Interviewer: The target is a bacterial PadR family transcriptional regulator: MRIGKDLVAAAATPVVLGILADGESYGYAILQRISELSGGELAWSDGMLYPLLHRLERLGHVESEWRQAPGGRPRKHYRLSRQGEGVLADQRAQWNVVASVLDQVWPGGPDDRRPRLALGMG

The starting design is a 63-residue minibinder: SKIAVIMKAYLSADDDEESLEYALDMIEQIVGNGPDDDDEEFQRVARYAIRRIRARLRRARAR

The two are predicted to dock like this:
Amino acid sequence: MRIGKDLVAAAATPVVLGILADGESYGYAILQRISELSGGELAWSDGMLYPLLHRLERLGHVESEWRQAPGGRPRKHYRLSRQGEGVLADQRAQWNVVASVLDQVWPGGPDDRRPRLALGMG
Amino acid sequence: SKIAVIMKAYLSADDDEESLEYALDMIEQIVGNGPDDDDEEFQRVARYAIRRIRARLRRARAR
Repeated sequence: MRIGKDLVAAAATPVVLGILADGESYGYAILQRISELSGGELAWSDGMLYPLLHRLERLGHVESEWRQAPGGRPRKHYRLSRQGEGVLADQRAQWNVVASVLDQVWPGGPDDRRPRLALGMG
Repeated sequence: SKIAVIMKAYLSADDDEESLEYALDMIEQIVGNGPDDDDEEFQRVARYAIRRIRARLRRARAR
């Protein structure tokens, strides 16, 4: 299944901040983690991730530092800033509200004890 | 592809210092990812783009 790009874009900030809340990371590792967490269903491109990381850093939500990878090229590591922790908490709260509303209005949601066709009581 | 992403960043950069620094930073991060087994062309394109952006950045900083 391929997740629509509008939905991917809407979730992008809380996904990245959530991954960084578990520890600092760098772009390639973040891409691999997203694929791992989604069982491959949420495939992000480099072209999607790096502009987001740049924006988050400009906004002060993450901080970065170039570090020498063992036996490899330097990599830019990102960590969640104190401000970013607050943003993540706010994003989690907002997504919980959205998820709750969706669960209530979709067919088969927790309050759906009536078939949707039965709304017309046909 | 990674090559398309690098080329877009390279071709989209304006000649001002901020734009060139952003493009360089993005491309260098993509190059720093783990190797793709069959992507020798990627490495050549990335090195070329980096050299070209650095030259442009030196000129922008000299102004």

Where do they meet?

Designer: Mainly along binder helix 2 and the following loop. The target offers Y28, D46, G47, Y50, P51, H54 and R58 from helices, W66, R75, K76 and Y78 from strands, and Y26, R73 and P74 from loops. All structures and binding effects here are predicted, not measured.

Interviewer: What does V5H do to the binder?

Designer: V5, in helix 1, rests against target D46 and G47. The mutant ranks worse, with no reliable pose. Histidine may be too bulky so near the target backbone.

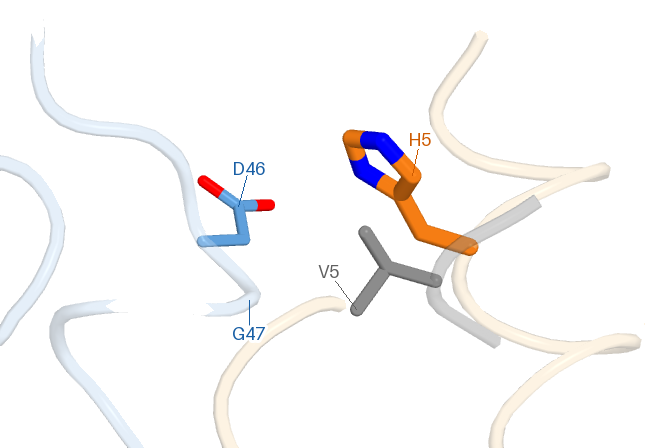
V5H beside target D46 and G47, with the old side chain gray, the new orange and target residues blue. These views use one predicted model apiece and draw its polar contacts as dashes; the text follows the consensus of the predictions, so the two can differ.

Interviewer: And M26L, V31D and N33Q together?

Designer: In helix 2, M26 contacts target Y50 and P51, and V31 grazes target R73. Loop residue N33 touches target Y28 and hydrogen-bonds to target D46 and Y50. This is a predicted loss, with uncertain placement. Glutamine may overreach those hydrogen bonds, but no substitution is isolated.

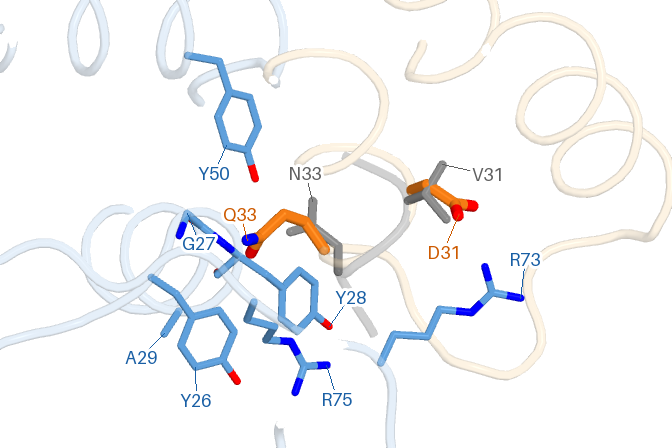
N33Q and V31D, overlaid on the earlier pose, near target Y28, Y50 and R73.

Interviewer: What about Y22F?

Designer: Y22, in helix 2, leans on target H54. The ranking is about level, so the start remains the baseline. F22 meets target P51 and H54, while binder Q29 loses its packing against target Y78. The hydroxyl seems dispensable.

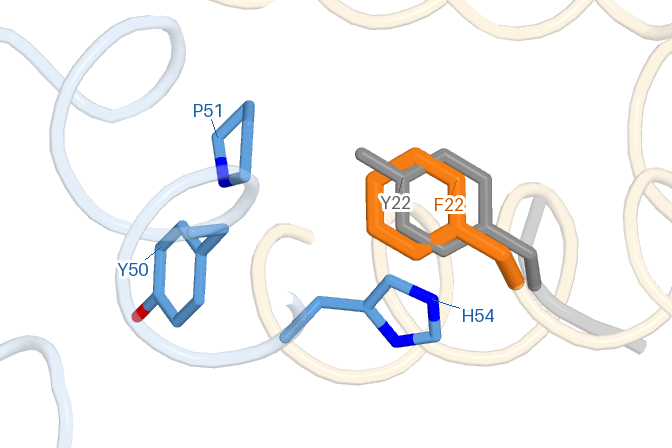
Y22F with target Y50, P51 and H54.

Interviewer: And G32N?

Designer: G32 ends helix 2, its backbone hydrogen-bonded to target R75. The mutant ranks better and becomes the baseline. Asparagine keeps that bond and adds packing against target P74, probably filling space that glycine leaves empty.

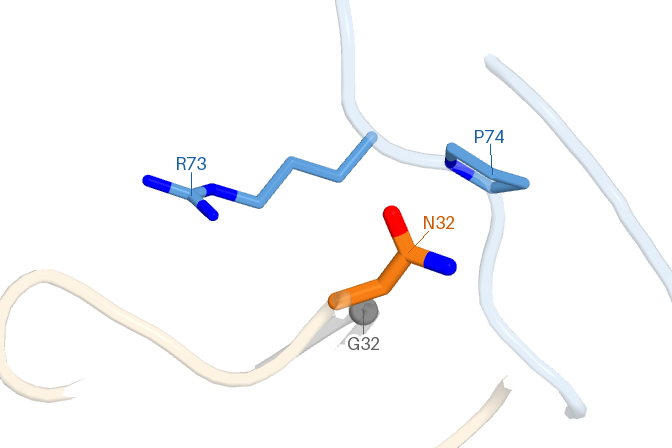
G32N with target R73 and P74.

Interviewer: How do D25Q, I30V and G34Q fare?

Designer: In helix 2, D25 hydrogen-bonds to target W66 and forms a salt bridge with target K76, while I30 contacts target D46 and Y50. Loop residue G34 skims target Y28, R73 and R75. The mutant ranks far worse and has no dependable pose. Losing the charge pair and shortening I30 could both contribute.

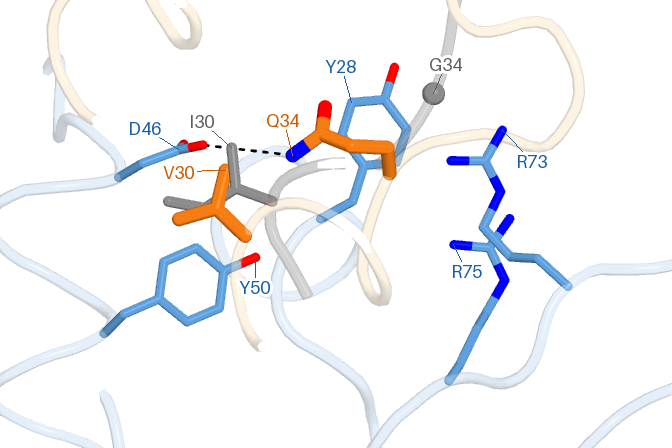
G34Q and I30V with target Y28, D46, Y50, R73 and R75.

Interviewer: What of K2G, V5R and N32Q?

Designer: K2, in helix 1, pairs with target D46; V5 now touches target G47, and N32 target P74. The predicted loss is large, and the pose unresolved. Glycine removes a salt bridge and may loosen the helix, while arginine may crowd position 5.

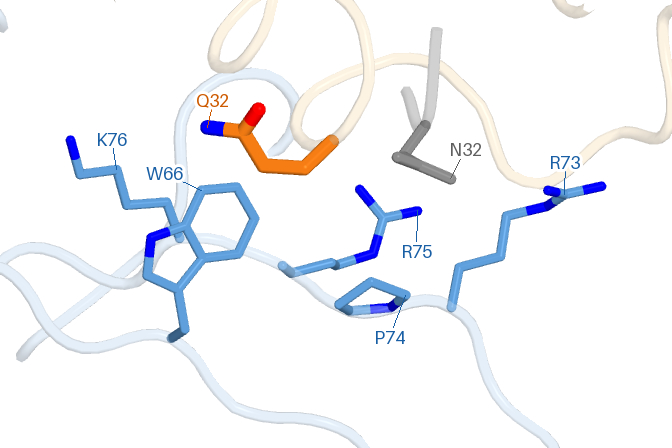
N32Q with target R73, P74 and R75.

Interviewer: And Q29G, N32Y and G34R?

Designer: Q29, in helix 2, nestles among target Y50, W66, K76 and Y78, hydrogen-bonding to the last. N32 and G34 lie along target residues 73 to 75. The set is predicted to destabilize the complex greatly. No trustworthy pose emerges, but emptying that aromatic pocket is a plausible cause.

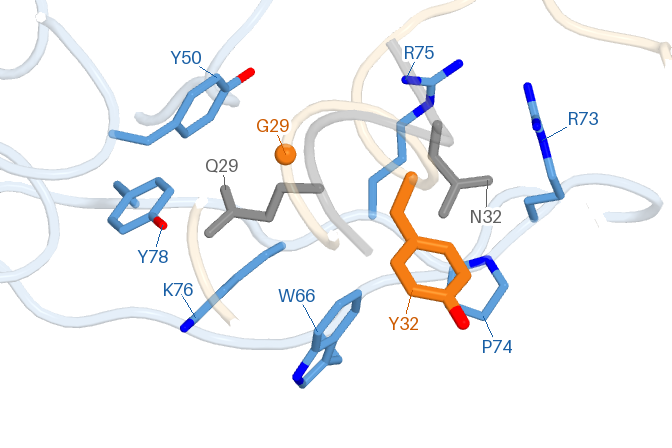
Q29G and N32Y with target Y50, W66, P74 and Y78.

Interviewer: What happens with Y22L, E28K and Q29Y?

Designer: Y22 meets target H54, helix 2's E28 lies against target W66, and Q29 fills its pocket. This ranks far worse, with no clear placement. Tyrosine may not fit where glutamine does, and lysine adds positive charge near an already basic surface.

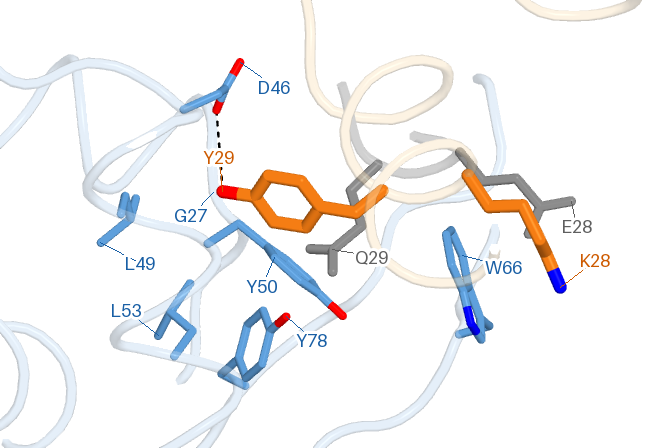
Q29Y and E28K with target Y50, W66 and Y78.

Interviewer: And E18Y, V31Y and G34V?

Designer: E18, in helix 2, forms a salt bridge with target R58; V31 and G34 only brush the target. The ranking hardly moves, and the baseline stays. Y18 hydrogen-bonds to target H54, and Y31 and V34 make backbone hydrogen bonds to target R73, whose salt bridge shifts from binder D38 to D36. Binder N33 loses its bond to target D46, so gains and losses may cancel.

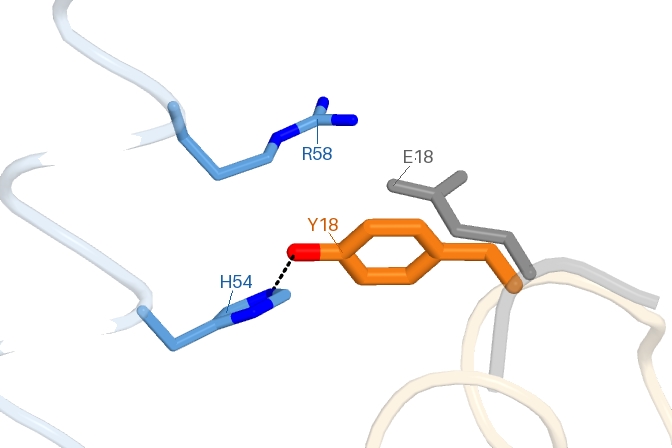
E18Y with target H54 and R58.

Interviewer: How about V5N, M26R and N32Q?

Designer: V5 touches target G47, M26 target Y50 and P51, and N32 target P74. The result is a large predicted loss without a reliable pose. Arginine probably suits methionine's nonpolar patch poorly, though the other substitutions may contribute.

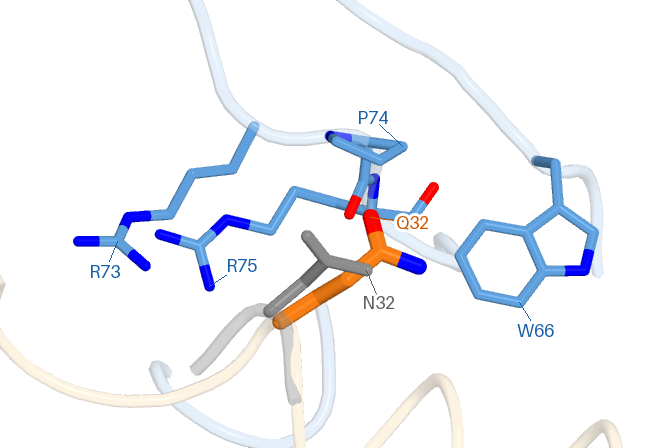
N32Q, overlaid on the earlier pose, near target R73, P74 and R75.

Interviewer: And V5I, M26E and E28F?

Designer: V5 and M26 have those same partners, and E28 contacts target W66. The mutant ranks far worse, its contacts uncertain. Burying a carboxylate against target Y50 and P51 could be costly.

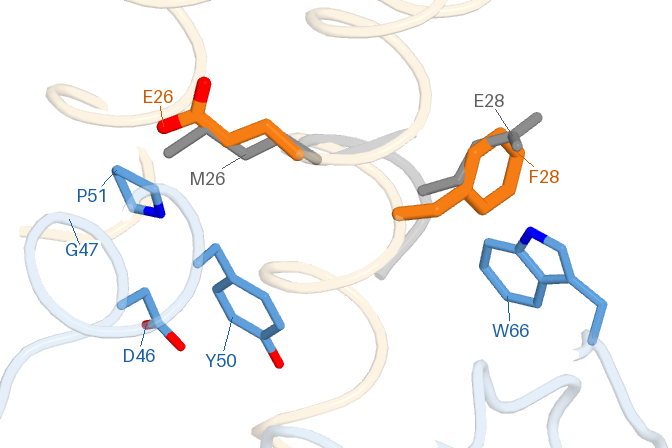
E28F and M26E, overlaid on the earlier pose, near target Y50, P51 and W66.

Interviewer: What do K2S, D25K and N33A do?

Designer: K2 pairs with target D46, and D25 with target K76. N33 hydrogen-bonds to target D46 and Y50, with backbone bonds to target R73 and R75. These substitutions are predicted to destabilize the complex severely, and no pose is convincing. Likely several polar links vanish while K25 repels target K76.

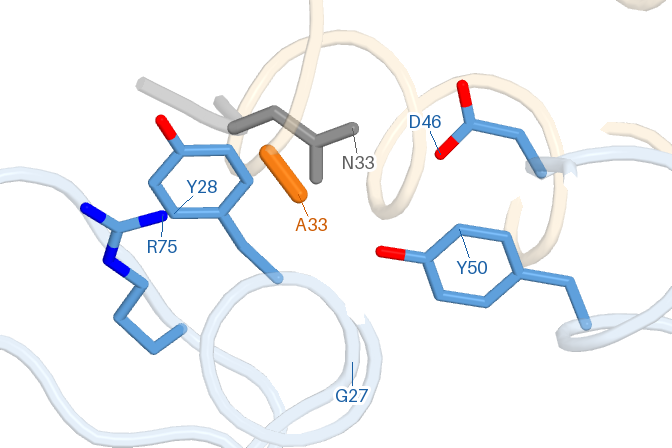
N33A, overlaid on the earlier pose, near target Y28, D46, Y50 and R75.

Interviewer: And M26L, Q29L and I30N?

Designer: All three original residues press against target Y50. The mutant ranks far worse and cannot be placed reliably. Leucine cannot replace glutamine's hydrogen bond, and asparagine may weaken the nonpolar packing at position 30.

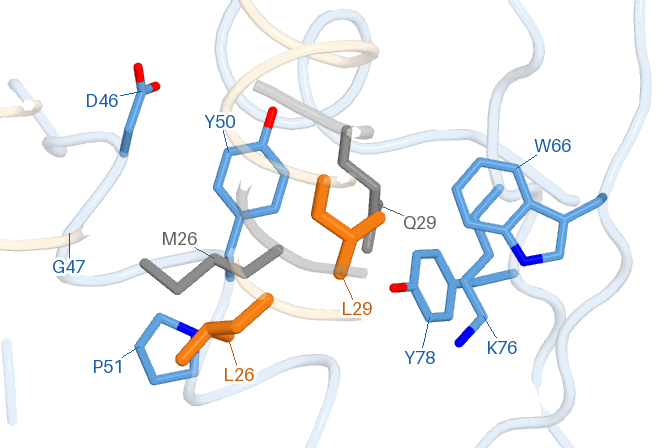
Q29L and M26L with target Y50, P51, W66 and Y78.

Interviewer: What about M26S, Q29I and I30F?

Designer: They replace the same cluster around target Y50. Again the predicted loss is large and the pose uncertain. Shape may matter here as well as hydrophobicity: serine is short, isoleucine branched and phenylalanine bulky.

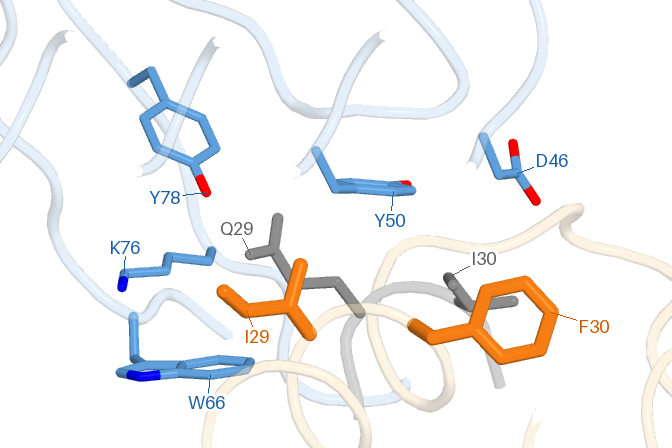
Q29I and I30F with target D46, Y50, W66 and Y78.

Interviewer: And V5T, Y22F and E40P?

Designer: V5 contacts target G47 and Y22 target H54; E40, in helix 3, has no lasting target contact. This is a predicted gain, and all three enter the baseline. T5 rests against target D46, and F22 adds target P51. Since Y22F alone is neutral in the starting design, the benefit may involve the small polar threonine or stiffening by proline, but neither is isolated.

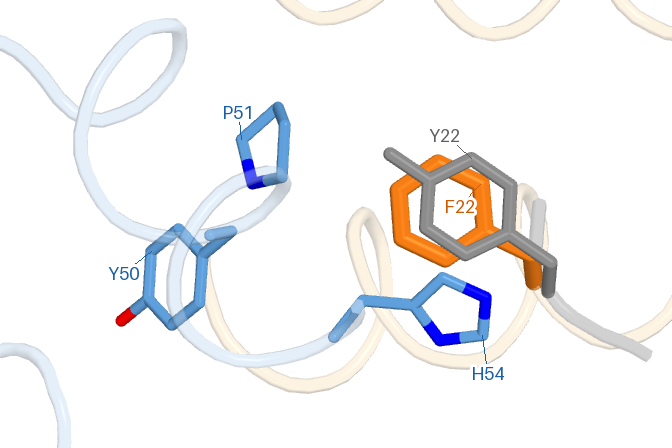
Y22F with target Y50, P51 and H54.

Interviewer: How do Y10L, N32G and I53L compare?

Designer: Y10 in helix 1 and I53 in helix 3 make no steady target contact, while N32 meets target P74. The mutant ranks worse. G32 only grazes target R73 and P74, and binder N33 loses contacts with target Y28, D46 and R75, although binder P35 picks up target Y28. That fits the earlier preference for N32, though the other substitutions could affect the fold.

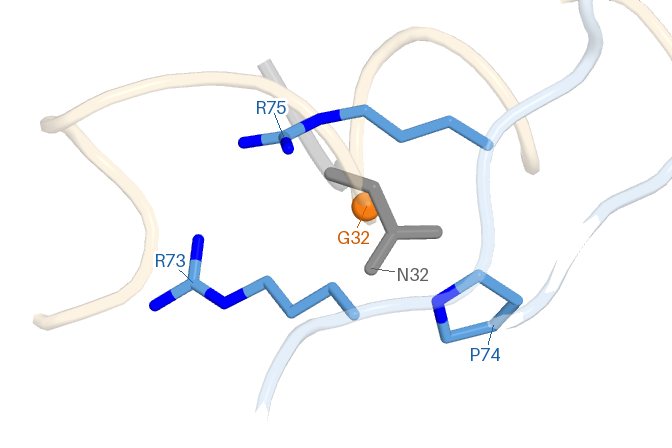
N32G with target R73, P74 and R75.

Interviewer: And K2R, E28M and D37V?

Designer: K2 now scarcely reaches target D46, E28 contacts target W66, and loop residue D37 has no steady target partner. The set is predicted to stabilize the complex and becomes the baseline. R2 forms a salt bridge with target D46, M28 keeps target W66, and V37 lies against target R73. Binder N33 trades hydrogen bonds to target D46 and Y50 for one to target R75, which loses its backbone bond to binder N32. The salt bridge and added nonpolar contact may outweigh those losses.

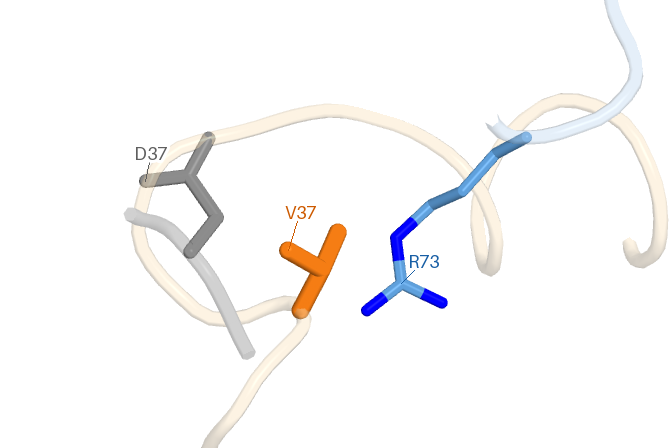
D37V beside target R73, with the old binder overlaid on the new pose.

Interviewer: What about Y10L, D14P and D25S?

Designer: Y10 and loop residue D14 lack steady target contacts; D25 engages target W66 and K76. The mutant ranks far worse, without a dependable pose. Losing the aspartate is the likeliest cause, though folding effects are possible.

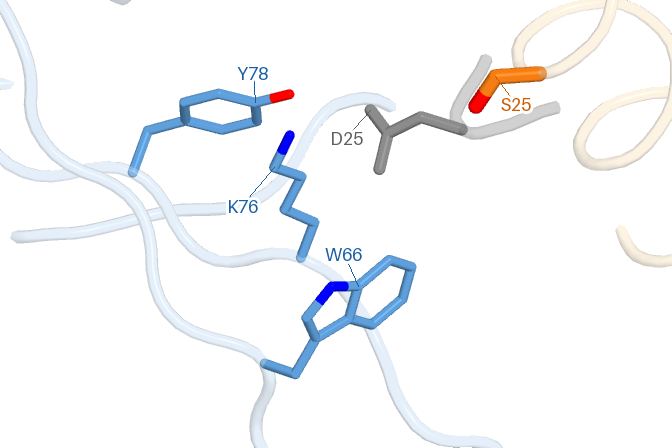
D25S with target W66, K76 and Y78.

Interviewer: And D25V, M28L and G34Y?

Designer: D25 has those same partners, M28 touches target W66, and G34 skims target Y28. The predicted loss is large and the placement unclear. Every mutant replacing D25 fares badly, suggesting its interactions matter, though none changes it alone.

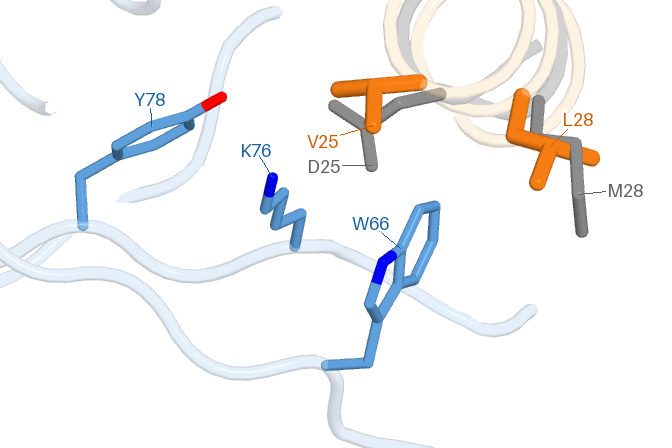
D25V and M28L, overlaid on the earlier pose, near target W66, K76 and Y78.

Interviewer: Which design ranks best overall?

Designer: The one carrying K2R, V5T, Y22F, E28M, G32N, D37V and E40P. It ranks far better than the start, with a confidently predicted interface: SRIATIMKAYLSADDDEESLEFALDMIMQIVNNGPDVDDPEFQRVARYAIRRIRARLRRARAR

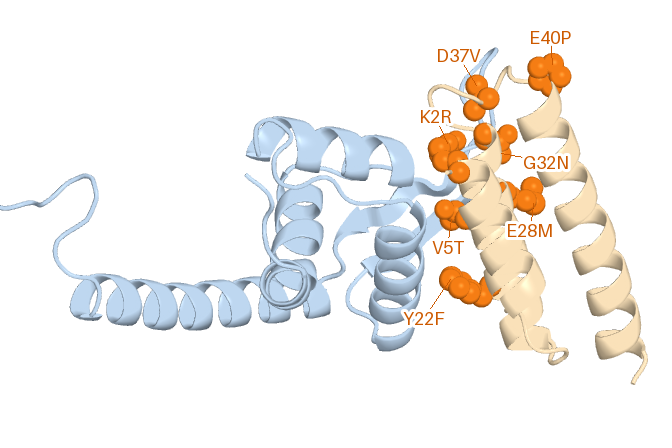
The final complex, with the target pale blue, the binder pale orange and side chains differing from the start as orange spheres.

Interviewer: So what does this target want from a binder?

Designer: The predictions favor a helix that covers target Y50 with nonpolar F22, M26 and I30, and places Q29 among the aromatic rings, hydrogen-bonded to target Y78. Complementary charges surround that core: binder D25 with target K76, E18 with target R58, D38 with target R73, and R2 with target D46.

They also favor a small residue at position 5 and asparagine at 32 against target P74, the only gain traced to a single substitution. In the best model, M28 lies against target W66, N33 and P35 against target Y28, and V37 against target R73.

They disfavor bulk at 5, charge at 26, and replacing D25, Q29, I30 or N33. Most of those warnings come from combined substitutions, so each position's share remains an inference.